# A helical minibinder against mitochondrial cardiolipin hydrolase

The surface that the binder covered was a patchwork of loops, strands and helices, with hydrophobic side chains lying among charged ones. It belonged to mitochondrial cardiolipin hydrolase from Hydroidolina, and the sequence used may be one domain of that protein.

Target: MLTASNVWTAVKLSTSAFRNKLCPDSTIVLFFPDLSYPCKWYLNDKPCPNKSCKFLHKPSSLGYLMNCLNQTIFSIDVCIFVITSQDLSEILIKLHKKGVIVRIITDYEKMDLNNSQIEQFRANGIQVRHDKTSFLMHHKFAIIDGKTLINGSFNWTNQAITGNQENLIITNNQLLIKPFKDQFEKLWIMYKP

Starting minibinder, 63 residues: MSDKEEIEEILDYLEERLITNEEDRKKAKKRYKVLEEEGEPEEIIDIIRRFLKKVDKKVEEQE

A model of the two together, with the target as the first chain:
Amino acid sequence: MLTASNVWTAVKLSTSAFRNKLCPDSTIVLFFPDLSYPCKWYLNDKPCPNKSCKFLHKPSSLGYLMNCLNQTIFSIDVCIFVITSQDLSEILIKLHKKGVIVRIITDYEKMDLNNSQIEQFRANGIQVRHDKTSFLMHHKFAIIDGKTLINGSFNWTNQAITGNQENLIITNNQLLIKPFKDQFEKLWIMYKP
Amino acid sequence: MSDKEEIEEILDYLEERLITNEEDRKKAKKRYKVLEEEGEPEEIIDIIRRFLKKVDKKVEEQE
């Protein structure tokens, strides 16, 4: 079984999306918070120019998650209650600009004062749907290429990355993925504008 | 599982969506061009190209 740190290091050194995939039927568990927010230079395997850098220069749960998202080849379905992380949102926008099919279900079109991530998705042409009821769409899962499920307690927020106690399962187990694919399609249809 | 087998499985998952959704079909064609420009192996690119032609043929058969 690969730990988050082993997989993160191997993926950081690879130049091919297919070569860093999880093993068939493999499952990885990540826990948050990370020790601190990871340094962008470290995440990109580049020397950090700031000798007093306060960001994390070690493998991290966020780094592993970001790499998994970046390996999307054709499609990603995102069903997340709260999305405010700029870094995670920018990955989705980058994938969309490269022709990846991105679908987003979230609970709030207008939640909190800084709901700029939903506006940014829509400005880039990404389909975003939301619940229409007084009850919560409280899921926190994503499906990459129909073959990888990401699921847990983890909202896509900076608070979840560096503050909250969170769990996140990333799995290629098709028995788990199939019902989540069905659930995503059900909600996608239900939330049609 | 080889890269070839993995890409074929992903494409099988998408096939019905691409047949029924023109916008998704357009995005997949854009994705194909981007992957080719990024230098993905020719064997992988050929698999994607043949798949997209198969989808186009199936769309035409429904018209």

Every structure here, and every gain, loss or tie, was a computational estimate rather than a measurement.

At the start, binder helix 1 ran past target I73, F74 and D145 to K147. Helix 2 followed the target from H96 to I101, and helix 3 reached F74 through binder I48. Each trial applied one or more edits to the best design so far, called the incumbent.

## Helices 2 and 3 against the target's loops

Trial 1. Once K4E, R17M, K27E and V34Q were introduced, the binder was predicted to bind far more weakly. Binder K27 had hydrogen-bonded to target H96, including its backbone, and rested against G99 and I101. Binder V34 had touched target K98, R17 had sat near the like-charged target R103, and K4 had no steady partner. The variant could not be placed confidently, so its contacts were unknown and no single edit could be blamed.

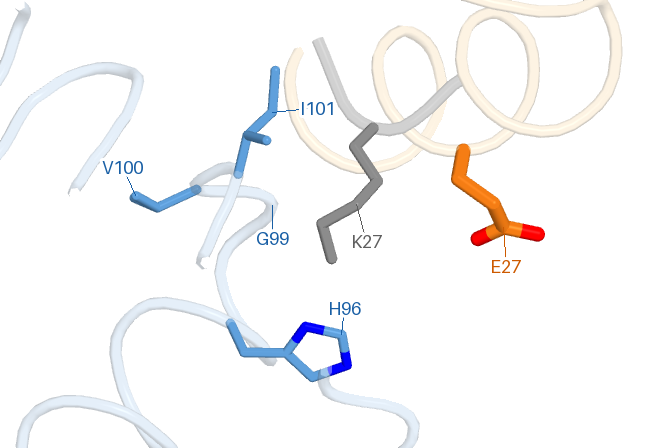
K27E near target H96, G99, V100 and I101, overlaid on the incumbent's pose, with the old side chain gray, the new one orange and target residues blue. In every panel, a dashed line is a polar contact in that particular model; the discussion ignores those that don't recur across predictions.

Trial 2. The pair E38Y and I48Y was predicted to be strongly affinity-reducing. Binder E38 had formed a salt bridge with target K98, while I48 had leaned on target F74. Tyrosine lacks glutamate's charge and is bulkier than isoleucine, so either edit might have hurt. No reliable pose emerged to distinguish them.

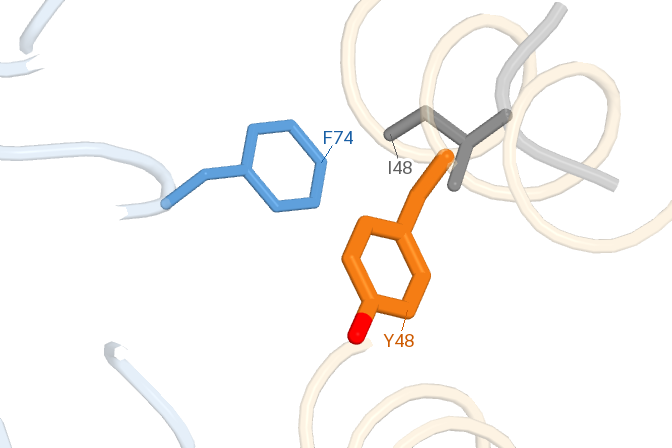
I48Y beside target F74, overlaid on the incumbent's pose.

Trial 3. The variant with I48Y alone, modelled with the target, seemed a far weaker binder. The tyrosine still met target F74, but binder K27 lost its hydrogen bond to the backbone of target H96. The larger ring may have shifted how the helices sat. This edit was sufficient for a large loss, which left the effect of E38Y unresolved.

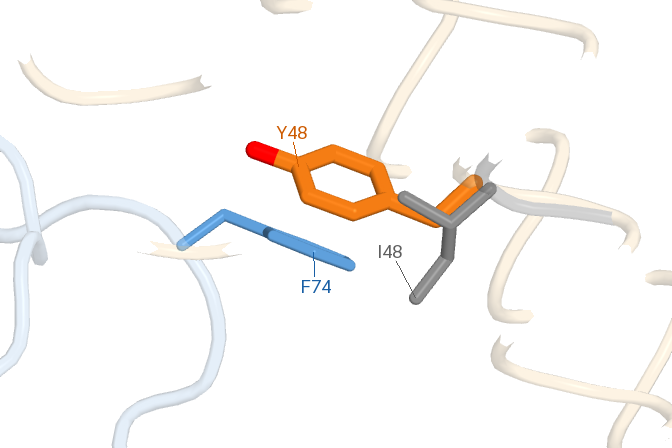
I48Y beside target F74.

## The residues around target F74

Trial 4. Owing to I10F and R17Q, the complex was predicted to weaken greatly. Binder I10 had nestled among target F74, D145 and K147, where a rigid aromatic ring might not fit. R17Q removed a positive charge near target R103. With both edits together and no dependable pose, crowding remained only an inference.

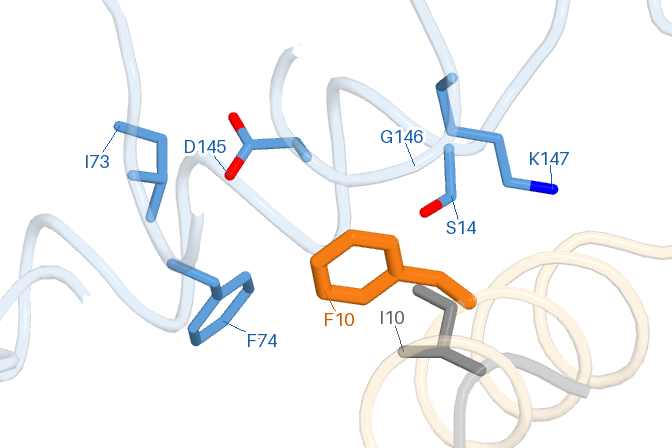
I10F among target S14, I73, F74, D145, G146 and K147.

Trial 5. When D3E, L11F, A28V and R31H were put into the binder, predicted affinity fell steeply. Binder R31 had hydrogen-bonded to the backbones of target I73 and K98 while lying against F74 and K98 to V100. Histidine is shorter and probably could not span the same groups. Binder L11 had also touched target F74, whereas D3 and A28 had only grazed target K21 and G99, respectively. The variant's placement was uncertain, and the edits could not be separated.

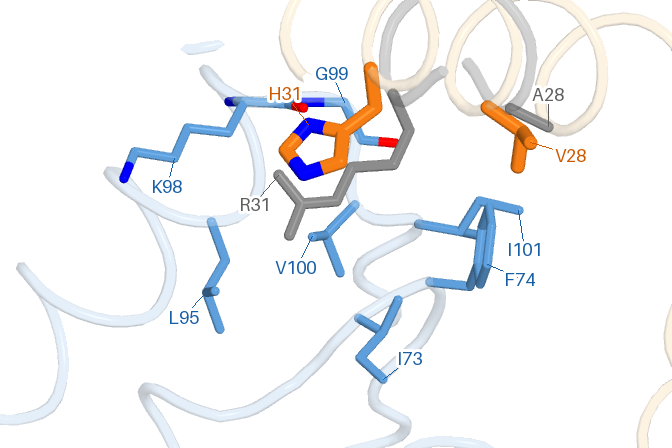
R31H and A28V near target I73, F74 and K98 to I101, overlaid on the incumbent's pose.

Trial 6. With L11K and V34A in place, the target was predicted to be engaged far worse than by the incumbent. The first edit put a charge where leucine had met target F74, and the second shortened the side chain facing target K98. Burying a charge is usually costly, which offered a plausible explanation, but there was no trustworthy pose to check it against.

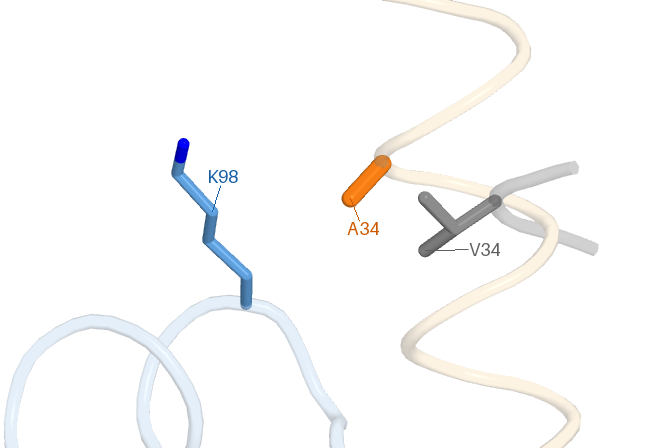
V34A beside target K98.

Trial 7. Once L14N and E38Y were introduced, the design became a much weaker binder in the prediction. L14N made another neighbour of target F74 polar, and E38Y removed the charge that had paired with target K98. Either could have contributed, and the model settled on no convincing arrangement.

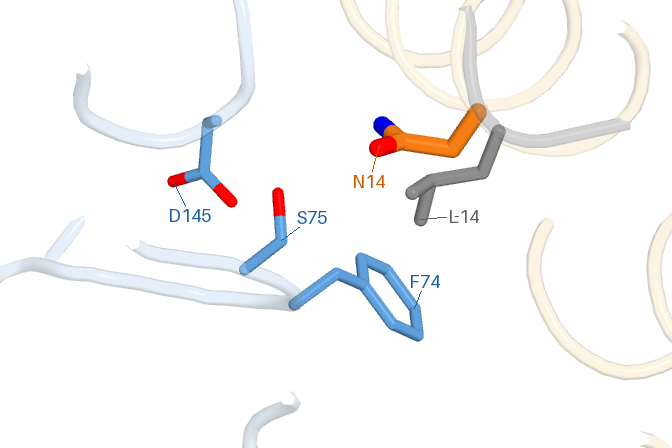
L14N near target F74, S75 and D145, overlaid on the incumbent's pose.

## Along helix 1

Trial 8. The computed verdict on E6F, I10L, R17M and I44T was a large reduction in affinity. Binder E6 had lain against target K21 and K147, lysines that would generally suit an acid better than a phenylalanine. I10L moved a side-chain branch beside target F74, R17M removed the charge near target R103, and I44T altered a helix 3 residue with no steady target contact. The new pose was too uncertain to explain the loss.

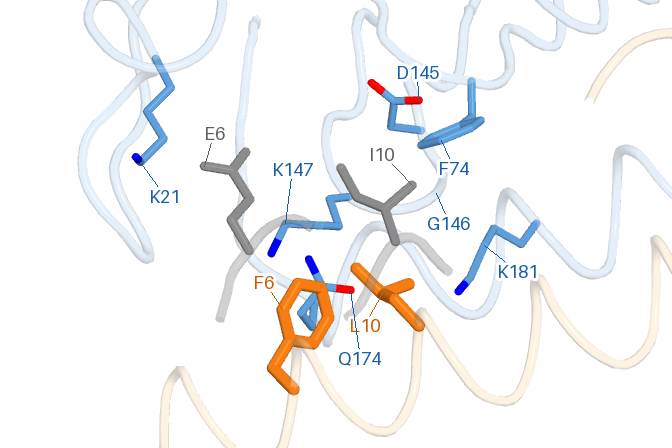
I10L and E6F near target K21, F74 and D145 to K147, overlaid on the incumbent's pose.

Trial 9. The Y13E and V34A variant, modelled in the complex, seemed about the same as a binder. Binder Y13 had covered target D145, G146 and K181. The glutamate instead touched K147 and formed a salt bridge with K181, while binder A34 only brushed target K98.

Nearby contacts shifted too. Binder E9 gained packing against target K147 as I10 lost it, and K27 gained packing against target H96. Binder R31 let go of target K98 and hydrogen-bonded to the backbone of T72. Gains and losses may have cancelled, and the starting design remained the incumbent. That V34A was tolerated here pointed to L11K as the likelier problem in trial 6.

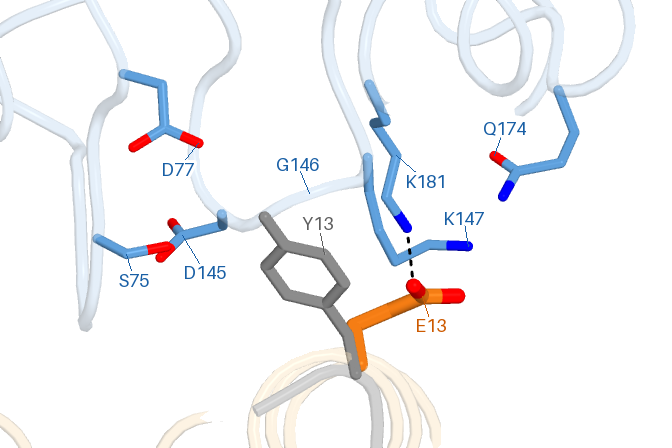
Y13E with nearby target residues, including D145, G146, K147 and K181.

Trial 10. Owing to D12E, the modelled complex strengthened. Neither residue made steady contact with the target, so the contacts did not explain the gain. Glutamate favors helices more than aspartate does and may have steadied helix 1. The edit was carried forward.

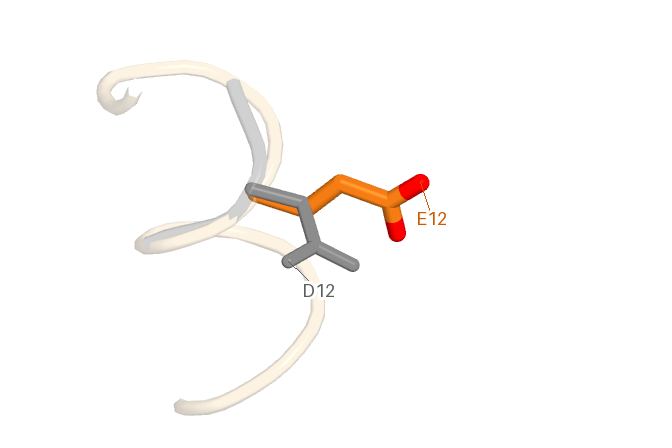
D12E, with no target residue close enough to be drawn.

Trial 11. When E6D, I10S, Y13H and L14A went into the new incumbent, computed affinity dropped sharply. Binder E6 had formed a salt bridge with target K147 in that design, whereas D6 touched target K21 instead. Binder S10 kept target D145 but lost F74 and K147. Binder H13 met target G146 and K147 while giving up D145 and K181, and A14 no longer reached target F74. Uncovering that ring was a plausible cause, though no edit was isolated.

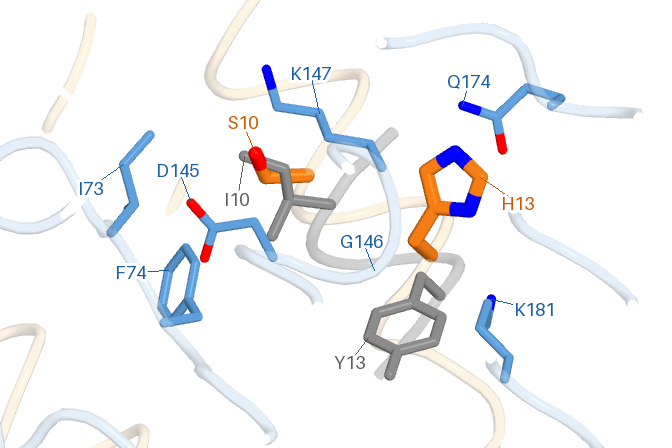
Y13H and I10S near target I73, F74, D145 to K147 and K181.

## Helix 2 and the rim of the interface

Trial 12. With K27S and E63Q in place, the target was expected to be engaged better than by the incumbent. Serine gave up the lysine's hydrogen bonds to target H96 and only skimmed G99 and I101. Binder position 63 had no steady contact before or after. Elsewhere, binder I7 and L35 gained packing against target F74, and L14 against target S75. Removing a long, positive side chain near target K97 and K98 may have let the binder settle more closely. Both edits were kept, although their shares were unknown.

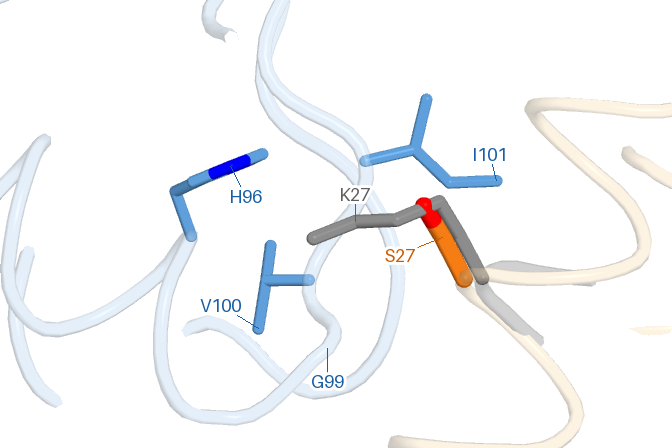
K27S near target H96, G99, V100 and I101.

Trial 13. Once N21D, E23Q, S27Q and E40V were introduced, the binder was predicted to bind more tightly. Binder Q27 hydrogen-bonded to target H96 and to the backbones of H96 and V100, and it lay against G99. Glutamine's neutral amide can both donate and accept hydrogen bonds, which suits exposed backbone. Binder D21 and Q23 newly grazed target Q127, while V40 lost the contact E40 had made with target F18. Q27 offered the clearest explanation but was not tested alone. All four edits were carried forward.

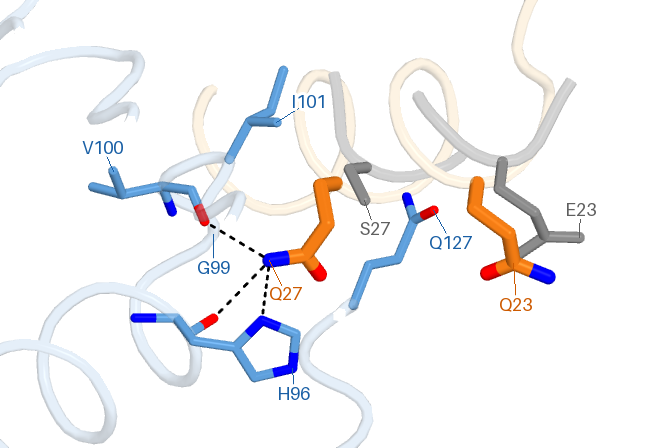
S27Q and E23Q near target H96, G99, V100, I101 and Q127.

Trial 14. The combination of Q23L and P41L was computed to be severely affinity-reducing. Binder Q23 had made only glancing contact with target Q127, and P41 had no steady partner, so the old contacts explained little. The variant had no reliable pose. Replacing a loop proline might have disturbed the arrangement of the helices, but an effect of Q23L could not be excluded.

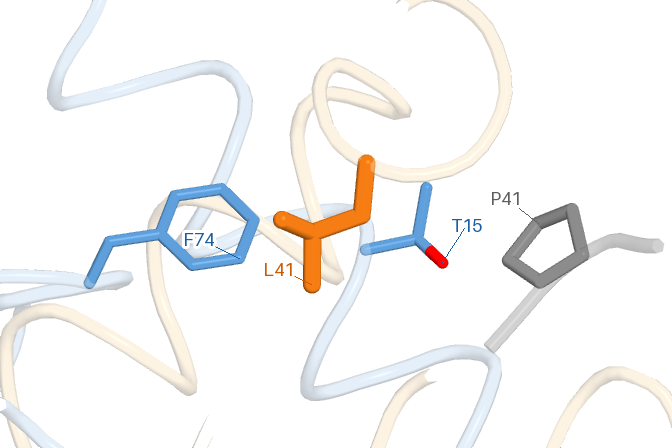
P41L with target T15 and F74, overlaid on the incumbent's pose.

Trial 15. The R17Q variant, modelled with the target, seemed to bind about as well as the incumbent. Binder R17 had formed a salt bridge with target D77 while pressing against the positively charged R103. Glutamine kept the packing on R103 and shed both the attraction and the repulsion, which may have balanced. Binder E6 also gained a contact with target R19. The edit was not kept, but its neutrality made I10F the stronger suspect in trial 4.

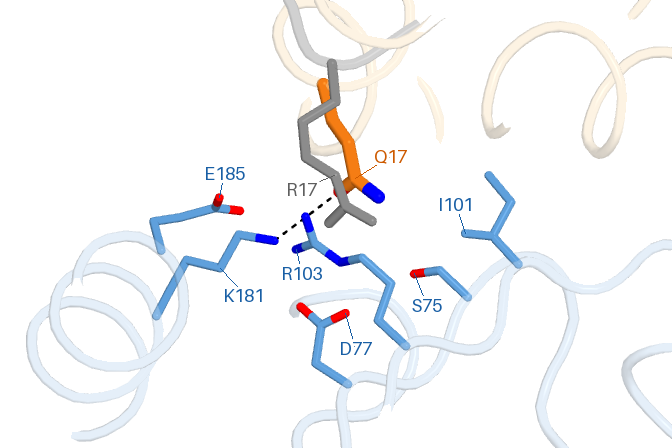
R17Q with nearby target residues, including S75, D77, I101 and R103.

## The interface as a whole

The best design came from trial 13 and carried D12E, N21D, E23Q, K27Q, E40V and E63Q relative to the start. It was predicted to bind far better than the starting design, with a confidently modelled interface.

Final design: MSDKEEIEEILEYLEERLITDEQDRKQAKKRYKVLEEEGVPEEIIDIIRRFLKKVDKKVEEQQ

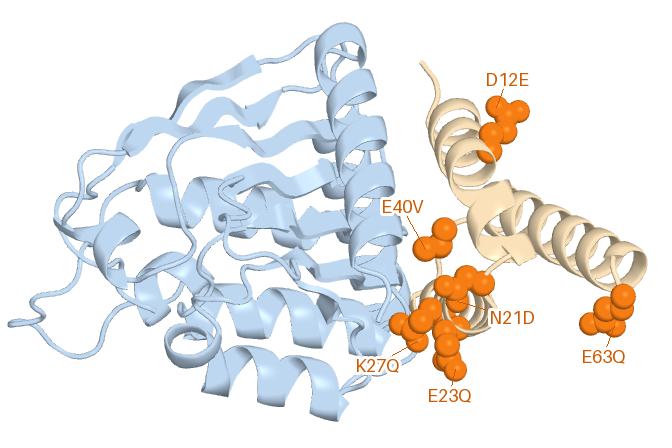
The final complex, with the target pale blue, the binder pale orange and side chains that differ from the start as orange spheres.

The predictions favored surrounding target F74 with aliphatic side chains: binder I7, I10, L11, L14, L35 and I48. Tyrosine at position 48 was harmful by itself. Every variant that changed position 10, 11 or 14 also fared far worse, although always with other edits present.

Along target H96 to V100, the predictions favored long side chains that hydrogen-bond to backbone: binder Q27, K30 and R31, the last also reaching target I73. Designs with neutral serine or glutamine at position 27 outperformed those with lysine. Acidic binder E6 and E9 suited target K147, and glutamate was preferred to aspartate at binder position 12, while positions 13, 17 and 34 allowed some latitude. The changes to avoid appeared to be added bulk, charge or polarity around target F74 and, more tentatively, shortening binder R31 or replacing binder P41.